Biochemist: This site poses a mixed chemical problem. Its strands show greasy and aromatic side chains, but lysines and an arginine sit among them, and proline-rich loops frame the patch. A binder has to cover the greasy part without leaving those positive charges unanswered. The target is a NUDIX hydrolase from Gemmatimonadaceae, possibly one domain of it, and the binder is a nanobody. Both are numbered sequentially along the chains shown, not by an antibody scheme.
Target sequence: MPHFTYVLALLFTEDRRRVVLMHKTRPAWQAGRVNALGGKLLPGESALDAARREVREEAGVDVATWEEFLVWDDPVYRMHAVRAFDAAAHGARTAEDQAVFLADAAALPPNVIDNLRWLVPLALDRDVAAPVAVRSAAPEGSGLTEPPPNG
Starting nanobody: QVQLVESGGGLVQAGGSLRLSCTASGRINDNFYVAWFRQAPGKERDRVSAIDLSTGSTWYHDSVKGRFTISRDNAKNTVYLQMNSLKPEDTAVYYCAASDDWQSIIYNKFEYWGQGTQVTVSS

A model of the two together, with the target as the first chain:
């Protein structure tokens, strides 16, 4: 059975001090939060190629070289977390409908999606052999949301 | 705004079959994910199956693989859950849910939900 496969792309400046992030306006439950760039893998596409494509689409910059630092397996999906350290990050700009900005990688905004609080430090940790393998223990992440009230 | 309505639930003997329908009253385009959940009395809501309408990729919980099939109609406003070889353990209220964002799968959070349809499988 095919998995749903995704990439989470962390583009850092070449000095590793800043990371390209995105102000979320959708989906509604993420509105007002901050997340990394990313998206679906296309059929036959590698996670590294998906990161290059998604970053060009979302941030308007072309970064050719990516490295996978973490693979997250869940019963429903597989997410590939990939990183790059590239001066092109300084040129990142809003290229679609969600604003893109450079953030201090050591002092992330308070409204980042929770997993960035450990994924970003992990991506920067020179002592960790990449890639790290992670498996979900639960079928949903923390903060599973109840359906909206009817009417 | 998307409203979802499930139908097709009912009482069936073990070994039987049912087909659930999830019909959208708003436009669901190819960027949507649709998922089926179920909740038995006293238990938490569980993921059953999901479909990515853009790629046709599907996922099934291990407890239903080989017995349940998720599909869509050609009009793309209805998603089905064909349930074969039903067991008493499949007894639950079944919900369809939808979202237009891939992160709904990762965070198990969907924007649109139906009201649910009861499936009861007698032994």
């Amino acid at each position: 059975m095919p998995h749903f496969t995704y990439v989470l792309a962390l583009l850092f400046t070449e000095d590793r001090r800043r990371v390209v992030l995105m102000h979320k306006t959708r989906p509604a439950w993420q509105a007002g939060r901050v997340n990394a760039l990313g998206g679906k893998l296309l059929p036959g596409e590698s996670a590294l190629d998906a990161a290059r494509r998604e970053v060009r689409e979302e941030a308007g910059v072309d970064v050719a070289t990516w490295e996978e630092f973490l693979v997250w397996d869940d019963p429903v999906y597989r997410m590939h977390a990939v990183r790059a350290f590239d001066a092109a990050a300084h040129g990142a700009r809003t290229a679609e409908d969600q604003a893109v900005f450079l953030a201090d990688a050591a002092a992330l905004p308070p409204n980042v999606i929770d997993n960035l609080r450990w994924l970003v430090p992990l991506a920067l940790d020179r002592d960790v052999a990449a890639p790290v393998a992670v498996r979900s223990a639960a079928p949903e992440g923390s903060g599973l949301t109840e359906p909206p009230p009817n009417g | 705004q998307v409203q979802l309505v499930e139908s097709g639930g009912g009482l069936v003997q073990a070994g039987g079959s049912l087909r659930l329908s999830c019909t959208a009253s708003g436009r669901i385009n190819d960027n949507f994910y649709v998922a089926w959940f179920r909740q038995a009395p006293g238990k938490e809501r569980d993921r059953v199956s999901a479909i990515d309408l853009s790629t046709g990729s599907t996922w099934y919980h291990d407890s239903v693989k080989g017995r349940f099939t998720i599909s869509r109609d050609n009009a793309k406003n209805t998603v089905y859950l064909q349930m074969n070889s039903l067991k008493p353990e499949d007894t639950a209220v079944y919900y369809c849910a939808a979202s237009d964002d891939w992160q709904s799968i990762i965070y198990n959070k969907f924007e649109y939900w139906g009201q649910g349809t009861q499936v009861t499988v007698s032994s």

Structural biologist: The structures are modelled, not measured. Each verdict on binding is also computed, from how a structure prediction model rates the interface. Whether any of these designs binds in reality is unknown.

Biochemist: Start with Tyr33 in CDR1, which lies on the target's Phe4, Tyr6 and Lys40 and hydrogen-bonds to Tyr6. Thr58 in CDR2 sits at the edge of Phe4. What happens with lysine in place of Tyr33 and valine in place of Thr58?

Structural biologist: This mutant scores below the starting design, which remains the current lead. Lys33 finds no lasting partner, and Val58 only grazes the target's Thr145. Lysine probably suits a spot beside the target's Lys40 poorly, since like charges repel. The whole pose also changes, so neither mutation can be blamed alone.

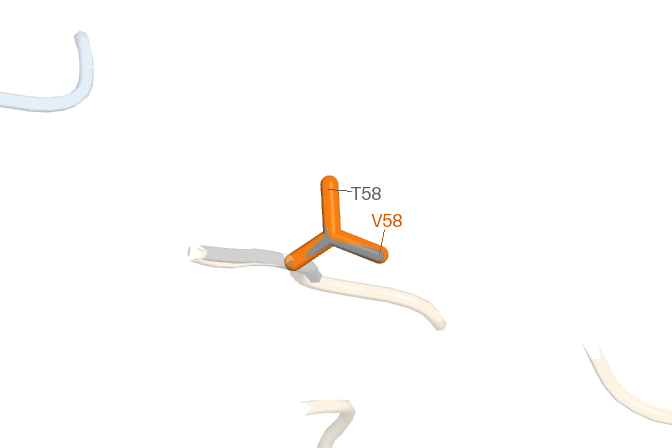
Valine (orange) in place of Thr58 (gray), the old binder laid onto the new pose, with no target residue close enough to be drawn in blue. These views use one predicted model apiece and draw its polar contacts as dashes; the text follows the consensus of the predictions, so the two can differ.

Biochemist: Now serine in place of Tyr33, with arginine in place of Lys109. Lys109, in CDR3, rests on the target's Trp29 and hydrogen-bonds to it through its backbone.

Structural biologist: The pair is predicted to strengthen binding, and this mutant becomes the current lead. Ser33 merely skims the target's Lys40, while Arg109 stays against Trp29 without the backbone bond. Nearby, Asn31 gains a backbone hydrogen bond to Lys40, and Asp52 settles against that lysine. The smaller serine may leave more room there, but the two mutations are not separated.

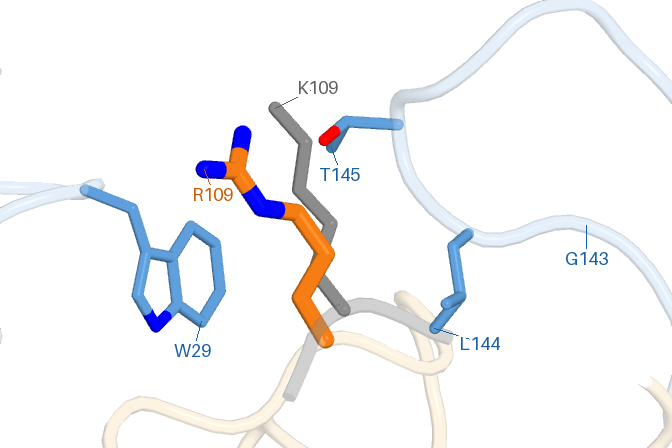
Arginine in place of Lys109, with the target's Trp29, Gly143, Leu144 and Thr145.

Biochemist: Two more CDR3 positions: valine in place of Tyr107, which lies against the target's Trp29, and aspartate in place of Glu111, which touches Pro27.

Structural biologist: Together they are predicted to be very harmful, so the current lead stands. The model cannot place either new side chain reliably. Valine lacks the aromatic ring that tyrosine offers Trp29, which may matter, but this mutant doesn't show which mutation does the damage.

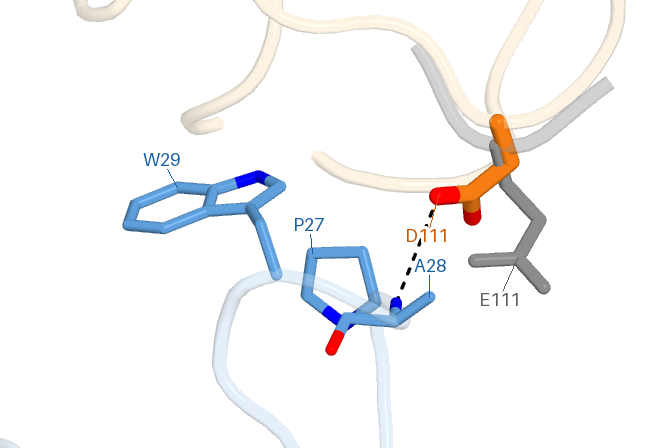
Aspartate in place of Glu111, with the target's Pro27, Ala28 and Trp29.

Biochemist: Then take aspartate in place of Glu111 by itself.

Structural biologist: Alone, it is predicted to be helpful, and it joins the current lead. Asp111 keeps Pro27, adds Ala28, and its side chain hydrogen-bonds to Ala28's backbone. The shorter acid seems to fit better here. That shifts suspicion for the previous mutant onto Val107.

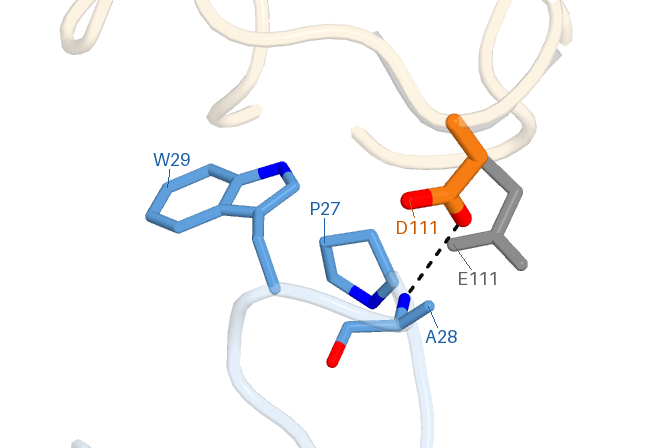
Aspartate in place of Glu111, with the target's Pro27, Ala28 and Trp29.

Biochemist: Next, glutamate in place of Asn31 in CDR1, whose backbone bonds to the target's Lys40, plus phenylalanine in place of Arg109.

Structural biologist: It is a far poorer predicted binder, and the current lead is unchanged. Glu31 keeps the backbone bond, and Phe109 holds Trp29 and even adds Thr145. Elsewhere, Ser57 loses its bond to His3 and Asp100 its bond to Arg26. Phenylalanine also gives up arginine's charge, a possible but unproven cause.

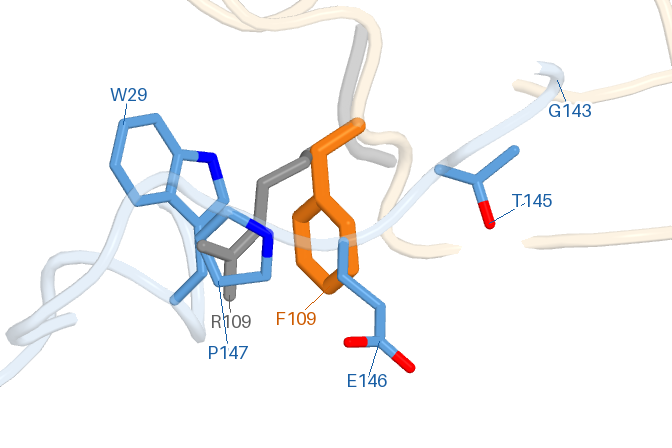
Phenylalanine in place of Arg109, with the target's Trp29, Gly143, Thr145, Glu146 and Pro147.

Biochemist: What about tyrosine in place of Arg109, together with phenylalanine in place of Ile106, the CDR3 residue nestled against the target's Tyr6 and Tyr77?

Structural biologist: That mutant scores below the current lead, which is kept. Phe106 retains both tyrosines and reaches Trp72 and Met79 as well, while Tyr109 remains on Trp29. The contacts alone don't account for the loss; the extra bulk at 106 may be hard to accommodate.

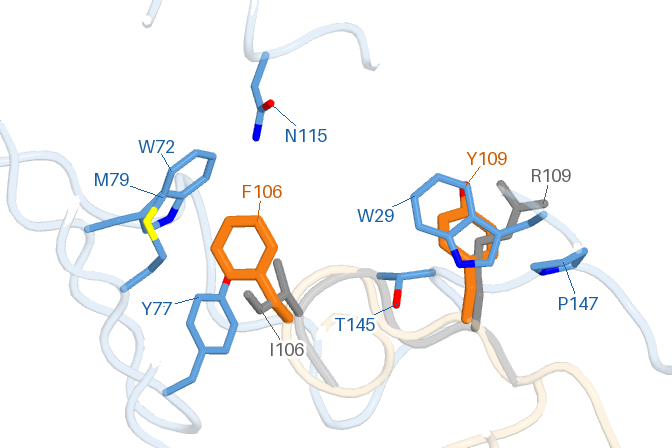
Phenylalanine in place of Ile106 and tyrosine in place of Arg109, with the target's Trp29, Trp72, Tyr77 and Met79 among the residues drawn.

Biochemist: Still in CDR3, Asp101 touches the target's Pro27, and Gln103 hydrogen-bonds to Gln30 and Asn35. Try phenylalanine in place of Asp101 and isoleucine in place of Gln103.

Structural biologist: The double mutation is predicted to weaken binding severely, so it is dropped. Neither new residue gets a dependable position. Isoleucine's side chain cannot hydrogen-bond to Gln30 or Asn35, a likely part of the problem, though Phe101 may contribute.

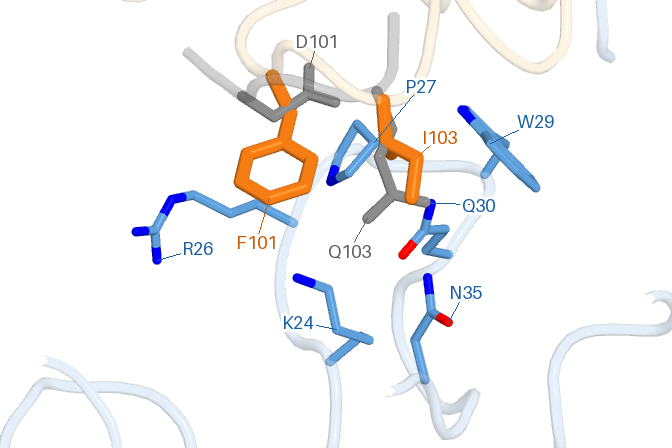
Isoleucine in place of Gln103 and phenylalanine in place of Asp101, with the target's Lys24, Pro27, Trp29, Gln30 and Asn35 among the residues drawn.

Biochemist: Consider Trp102, the CDR3 residue that covers the target's Tyr6, Gly38, Gly39 and Lys40 and hydrogen-bonds to Gly38's backbone. Put glutamine there, and aspartate in place of Tyr107.

Structural biologist: This is predicted to destabilize the complex badly, and the current lead holds. Both replacements are left without a trustworthy placement. Each swaps an aromatic side chain for a smaller polar one, which probably covers this surface less well. The shares of blame stay unknown.

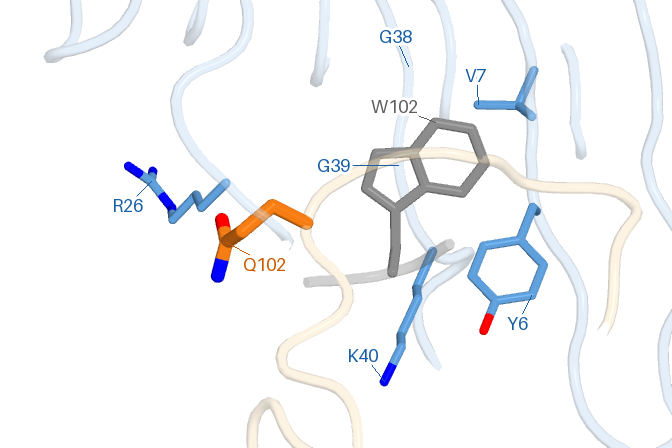
Glutamine in place of Trp102, with the target's Tyr6, Val7, Arg26, Gly38, Gly39 and Lys40.

Biochemist: Back to the area around the target's Lys40: threonine in place of Ser33, and glutamate in place of Asp52, the CDR2 residue that forms a salt bridge with that lysine and also touches Phe4.

Structural biologist: The mutant scores above its parent and becomes the current lead. Thr33 now hydrogen-bonds to Lys40. Glu52 stays against Phe4 and Lys40 and gains a hydrogen bond to Tyr6, though the salt bridge is no longer seen. Glutamate's extra length may help it reach Tyr6; the credit belongs to the pair.

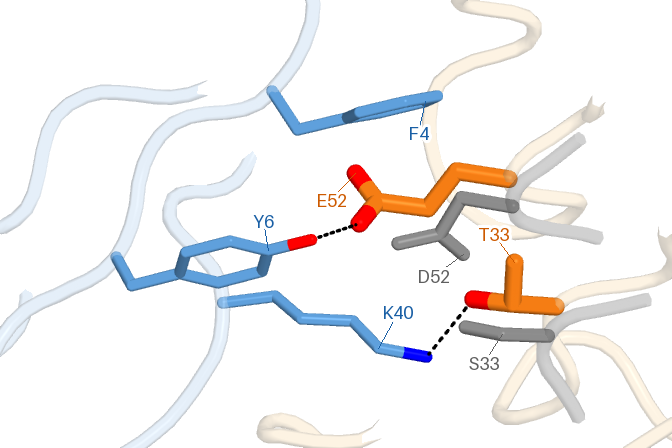
Glutamate in place of Asp52 and threonine in place of Ser33, with the target's Phe4, Tyr6 and Lys40.

Biochemist: Asp100 in CDR3 forms a salt bridge with the target's Arg26. What does lysine in its place do?

Structural biologist: It is predicted to be strongly harmful, and the lead does not change. Lys100 has no stable contact, and Thr33 loses its bond to Lys40. New contacts from Ile105 and Tyr107 don't compensate. Swapping an attractive charge for a repulsive one beside Arg26 is the likely reason, and here the mutation stands alone.

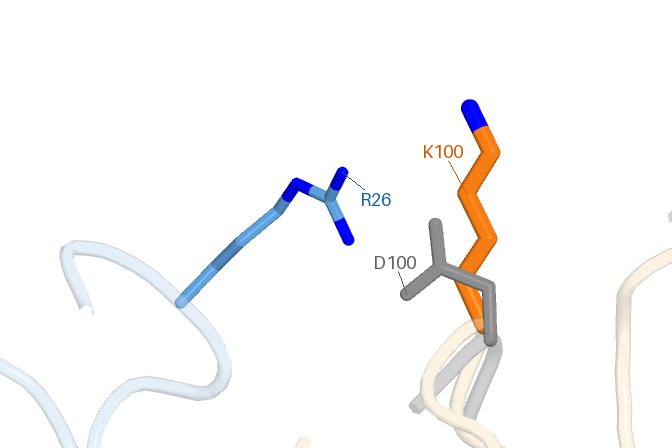
Lysine in place of Asp100, with the target's Arg26.

Biochemist: How about phenylalanine in place of Tyr107, with lysine returning in place of Arg109?

Structural biologist: Predicted binding falls a long way, so the current lead remains. Yet Phe107 keeps Trp29 and adds Ile113, and Lys109 also stays on Trp29. The contacts don't explain the drop. Phenylalanine lacks tyrosine's hydroxyl, which may count, but Lys109 is a second suspect.

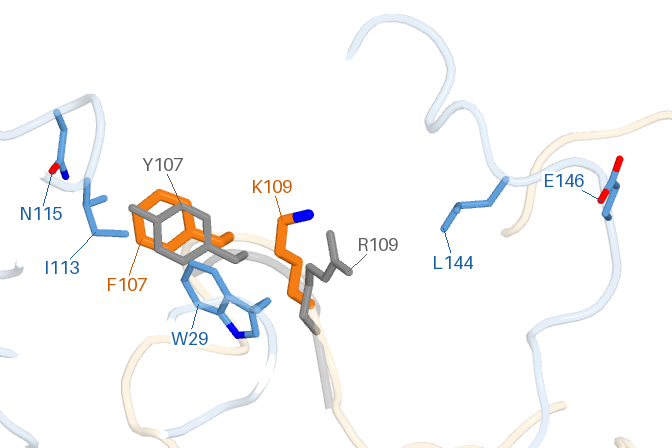
Phenylalanine in place of Tyr107 and lysine in place of Arg109, with the target's Trp29, Ile113, Asn115, Leu144 and Glu146.

Biochemist: And lysine in place of Arg109 alongside asparagine in place of Asp100?

Structural biologist: It is a poorer predicted binder than the current lead, which is retained. Asn100 holds the target's Arg26 only through a backbone hydrogen bond, and Lys109 still touches Trp29. Neutral asparagine cannot form the salt bridge, a plausible reason, though the lysine may share the blame.

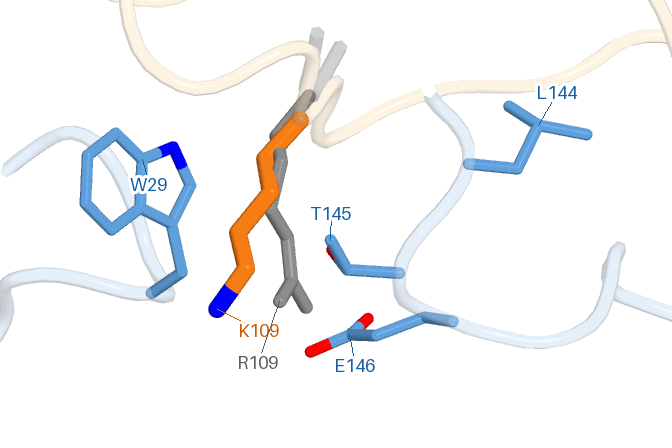
Lysine in place of Arg109, with the target's Trp29, Leu144, Thr145 and Glu146.

Biochemist: In CDR2, Glu52 touches the target's Phe4 and Lys40 and bonds to Tyr6, while Thr58 now makes a backbone hydrogen bond to His3. Try leucine in place of both.

Structural biologist: The two leucines are predicted to weaken binding greatly, and the lead stays put. Neither can be positioned with any certainty. Leucine brings no negative charge to Lys40, which probably hurts at position 52, but Leu58 isn't cleared.

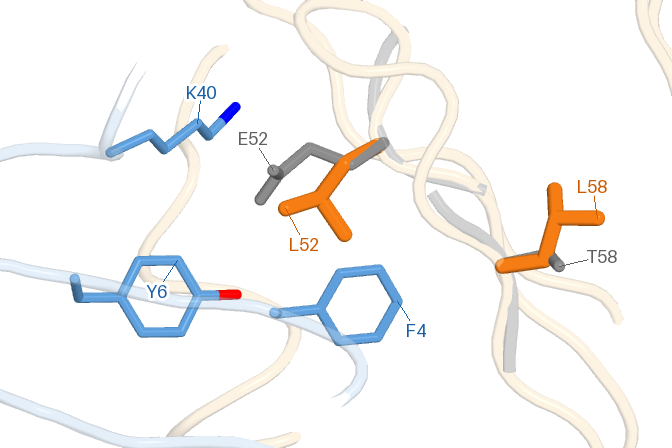
Leucine in place of Glu52 and Thr58, laid onto the earlier design's pose, with the target's Phe4, Tyr6 and Lys40.

Biochemist: Next, aspartate in place of Asn31 and tyrosine in place of Asp101.

Structural biologist: This pair is predicted to stabilize the complex, and the mutant takes over as the current lead. Tyr101 spreads over the target's Lys24, Pro27, Trp29 and Gln30, and hydrogen-bonds to Gln30 and Asn35. Asp31 keeps its backbone bond to Lys40. Thr33 and Glu52 lose their hydrogen bonds, yet the balance is favorable. Tyrosine's large, partly polar ring plausibly suits this mixed surface.

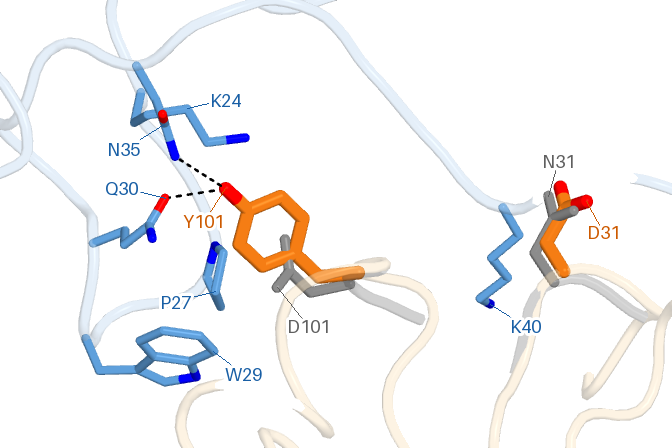
Tyrosine in place of Asp101 and aspartate in place of Asn31, with the target's Lys24, Pro27, Trp29, Gln30, Asn35 and Lys40.

Biochemist: Trp102 now also reaches the target's Val7, Leu8 and Met79. What follows from tyrosine in its place, with serine in place of Asp31?

Structural biologist: The mutant scores far below the current lead, which survives. The pose shifts: Tyr102 ends up against Trp29, Ile113 and Asp114, and Ser31 has no lasting contact. Tyrosine is smaller than tryptophan and may fill the original site less well, but the serine changes too.

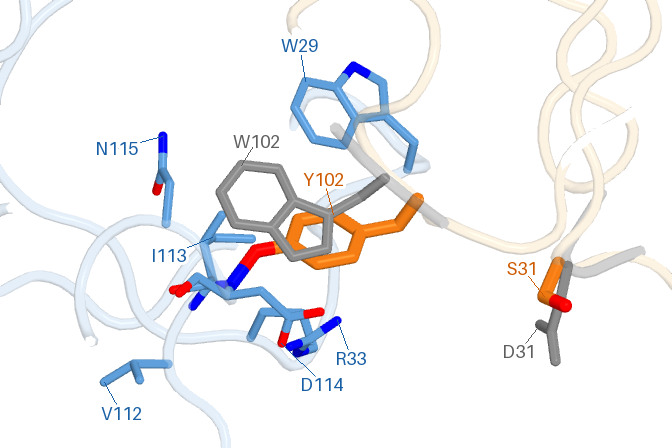
Tyrosine in place of Trp102 and serine in place of Asp31, the old binder laid onto the new pose, with the target's Trp29, Ile113 and Asp114 among the residues drawn.

Biochemist: Take histidine in place of Gln103, and aspartate back in place of Glu52.

Structural biologist: That combination is predicted to be severely harmful; the lead is unaffected. The model commits to no position for either residue. Histidine probably cannot copy glutamine's bonds to both Gln30 and Asn35. Asp52 was tolerated in earlier leads, but its effect in this one is not isolated.

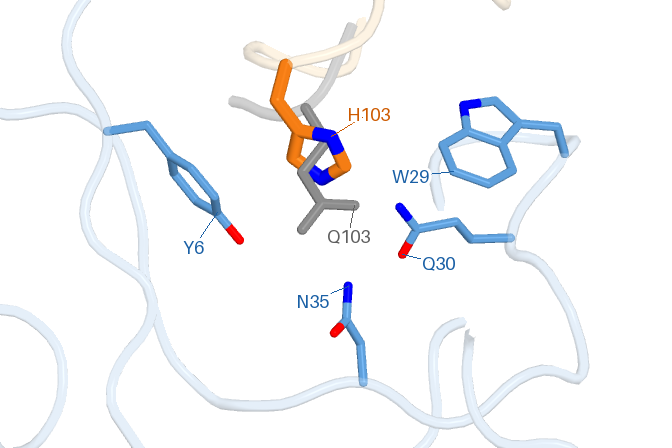
Histidine in place of Gln103, with the target's Tyr6, Trp29, Gln30 and Asn35.

Biochemist: And phenylalanine in place of Trp102, with valine in place of Ile106?

Structural biologist: It is a much poorer predicted binder, so the current lead is kept. Both side chains lack a reliable placement. Phenylalanine is aromatic, but its side chain has no polar group to replace tryptophan's hydrogen bond to Gly38's backbone. That may be the cause, although Val106 is also smaller than isoleucine.

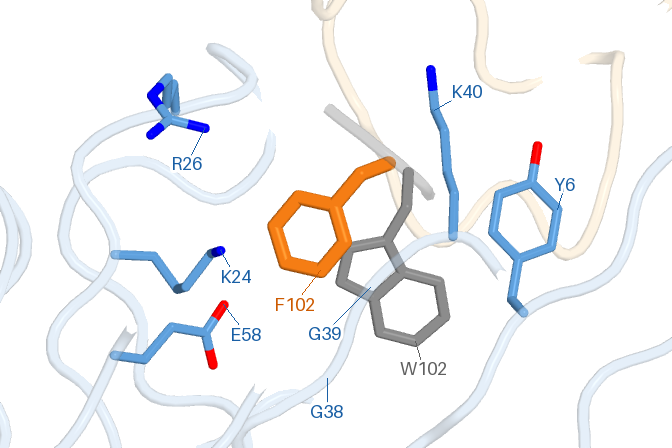
Phenylalanine in place of Trp102, with the target's Tyr6, Lys24, Arg26, Gly38, Gly39 and Lys40 among the residues drawn.

Biochemist: Which design is the best overall, then?

Structural biologist: The mutant that brought in Asp31 and Tyr101. It also carries Thr33, Glu52, Arg109 and Asp111, and it is predicted to bind far better than the starting design.
Best design: QVQLVESGGGLVQAGGSLRLSCTASGRINDDFTVAWFRQAPGKERDRVSAIELSTGSTWYHDSVKGRFTISRDNAKNTVYLQMNSLKPEDTAVYYCAASDYWQSIIYNRFDYWGQGTQVTVSS

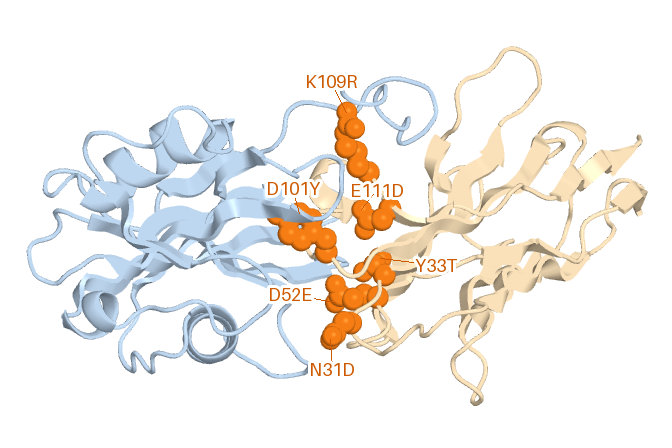
The whole complex, target in pale blue and binder in pale orange, with the side chains that differ from the start as orange spheres.

Biochemist: So what does this target want from a binder?

Structural biologist: The predictions favor a CDR3 that carries most of the interface. Position 102 wants tryptophan over Tyr6, the glycines and Lys40: glutamine, tyrosine and phenylalanine all coincide with large losses, though always beside another mutation. Position 103 favors glutamine for Gln30 and Asn35, with the same caveat. Position 100 wants a negative charge for Arg26, and lysine there is clearly to be avoided.

Position 111 favors the shorter acid, aspartate, which helps on its own. Position 107 favors tyrosine on Trp29; valine looks harmful, while aspartate and phenylalanine are only suspects. Tyrosine at 101 and arginine at 109 belong to the best design, but neither is tested alone. Isoleucine at 106 is likewise the safer choice, not a proven one.

Around Lys40, the predictions favor a small polar residue at 33 and an acid at 52, and they advise against lysine at 33 or leucine at 52. Whether glutamate beats aspartate at 52 is unsettled. So is the value of Asp31's side chain, since its contact runs through the backbone.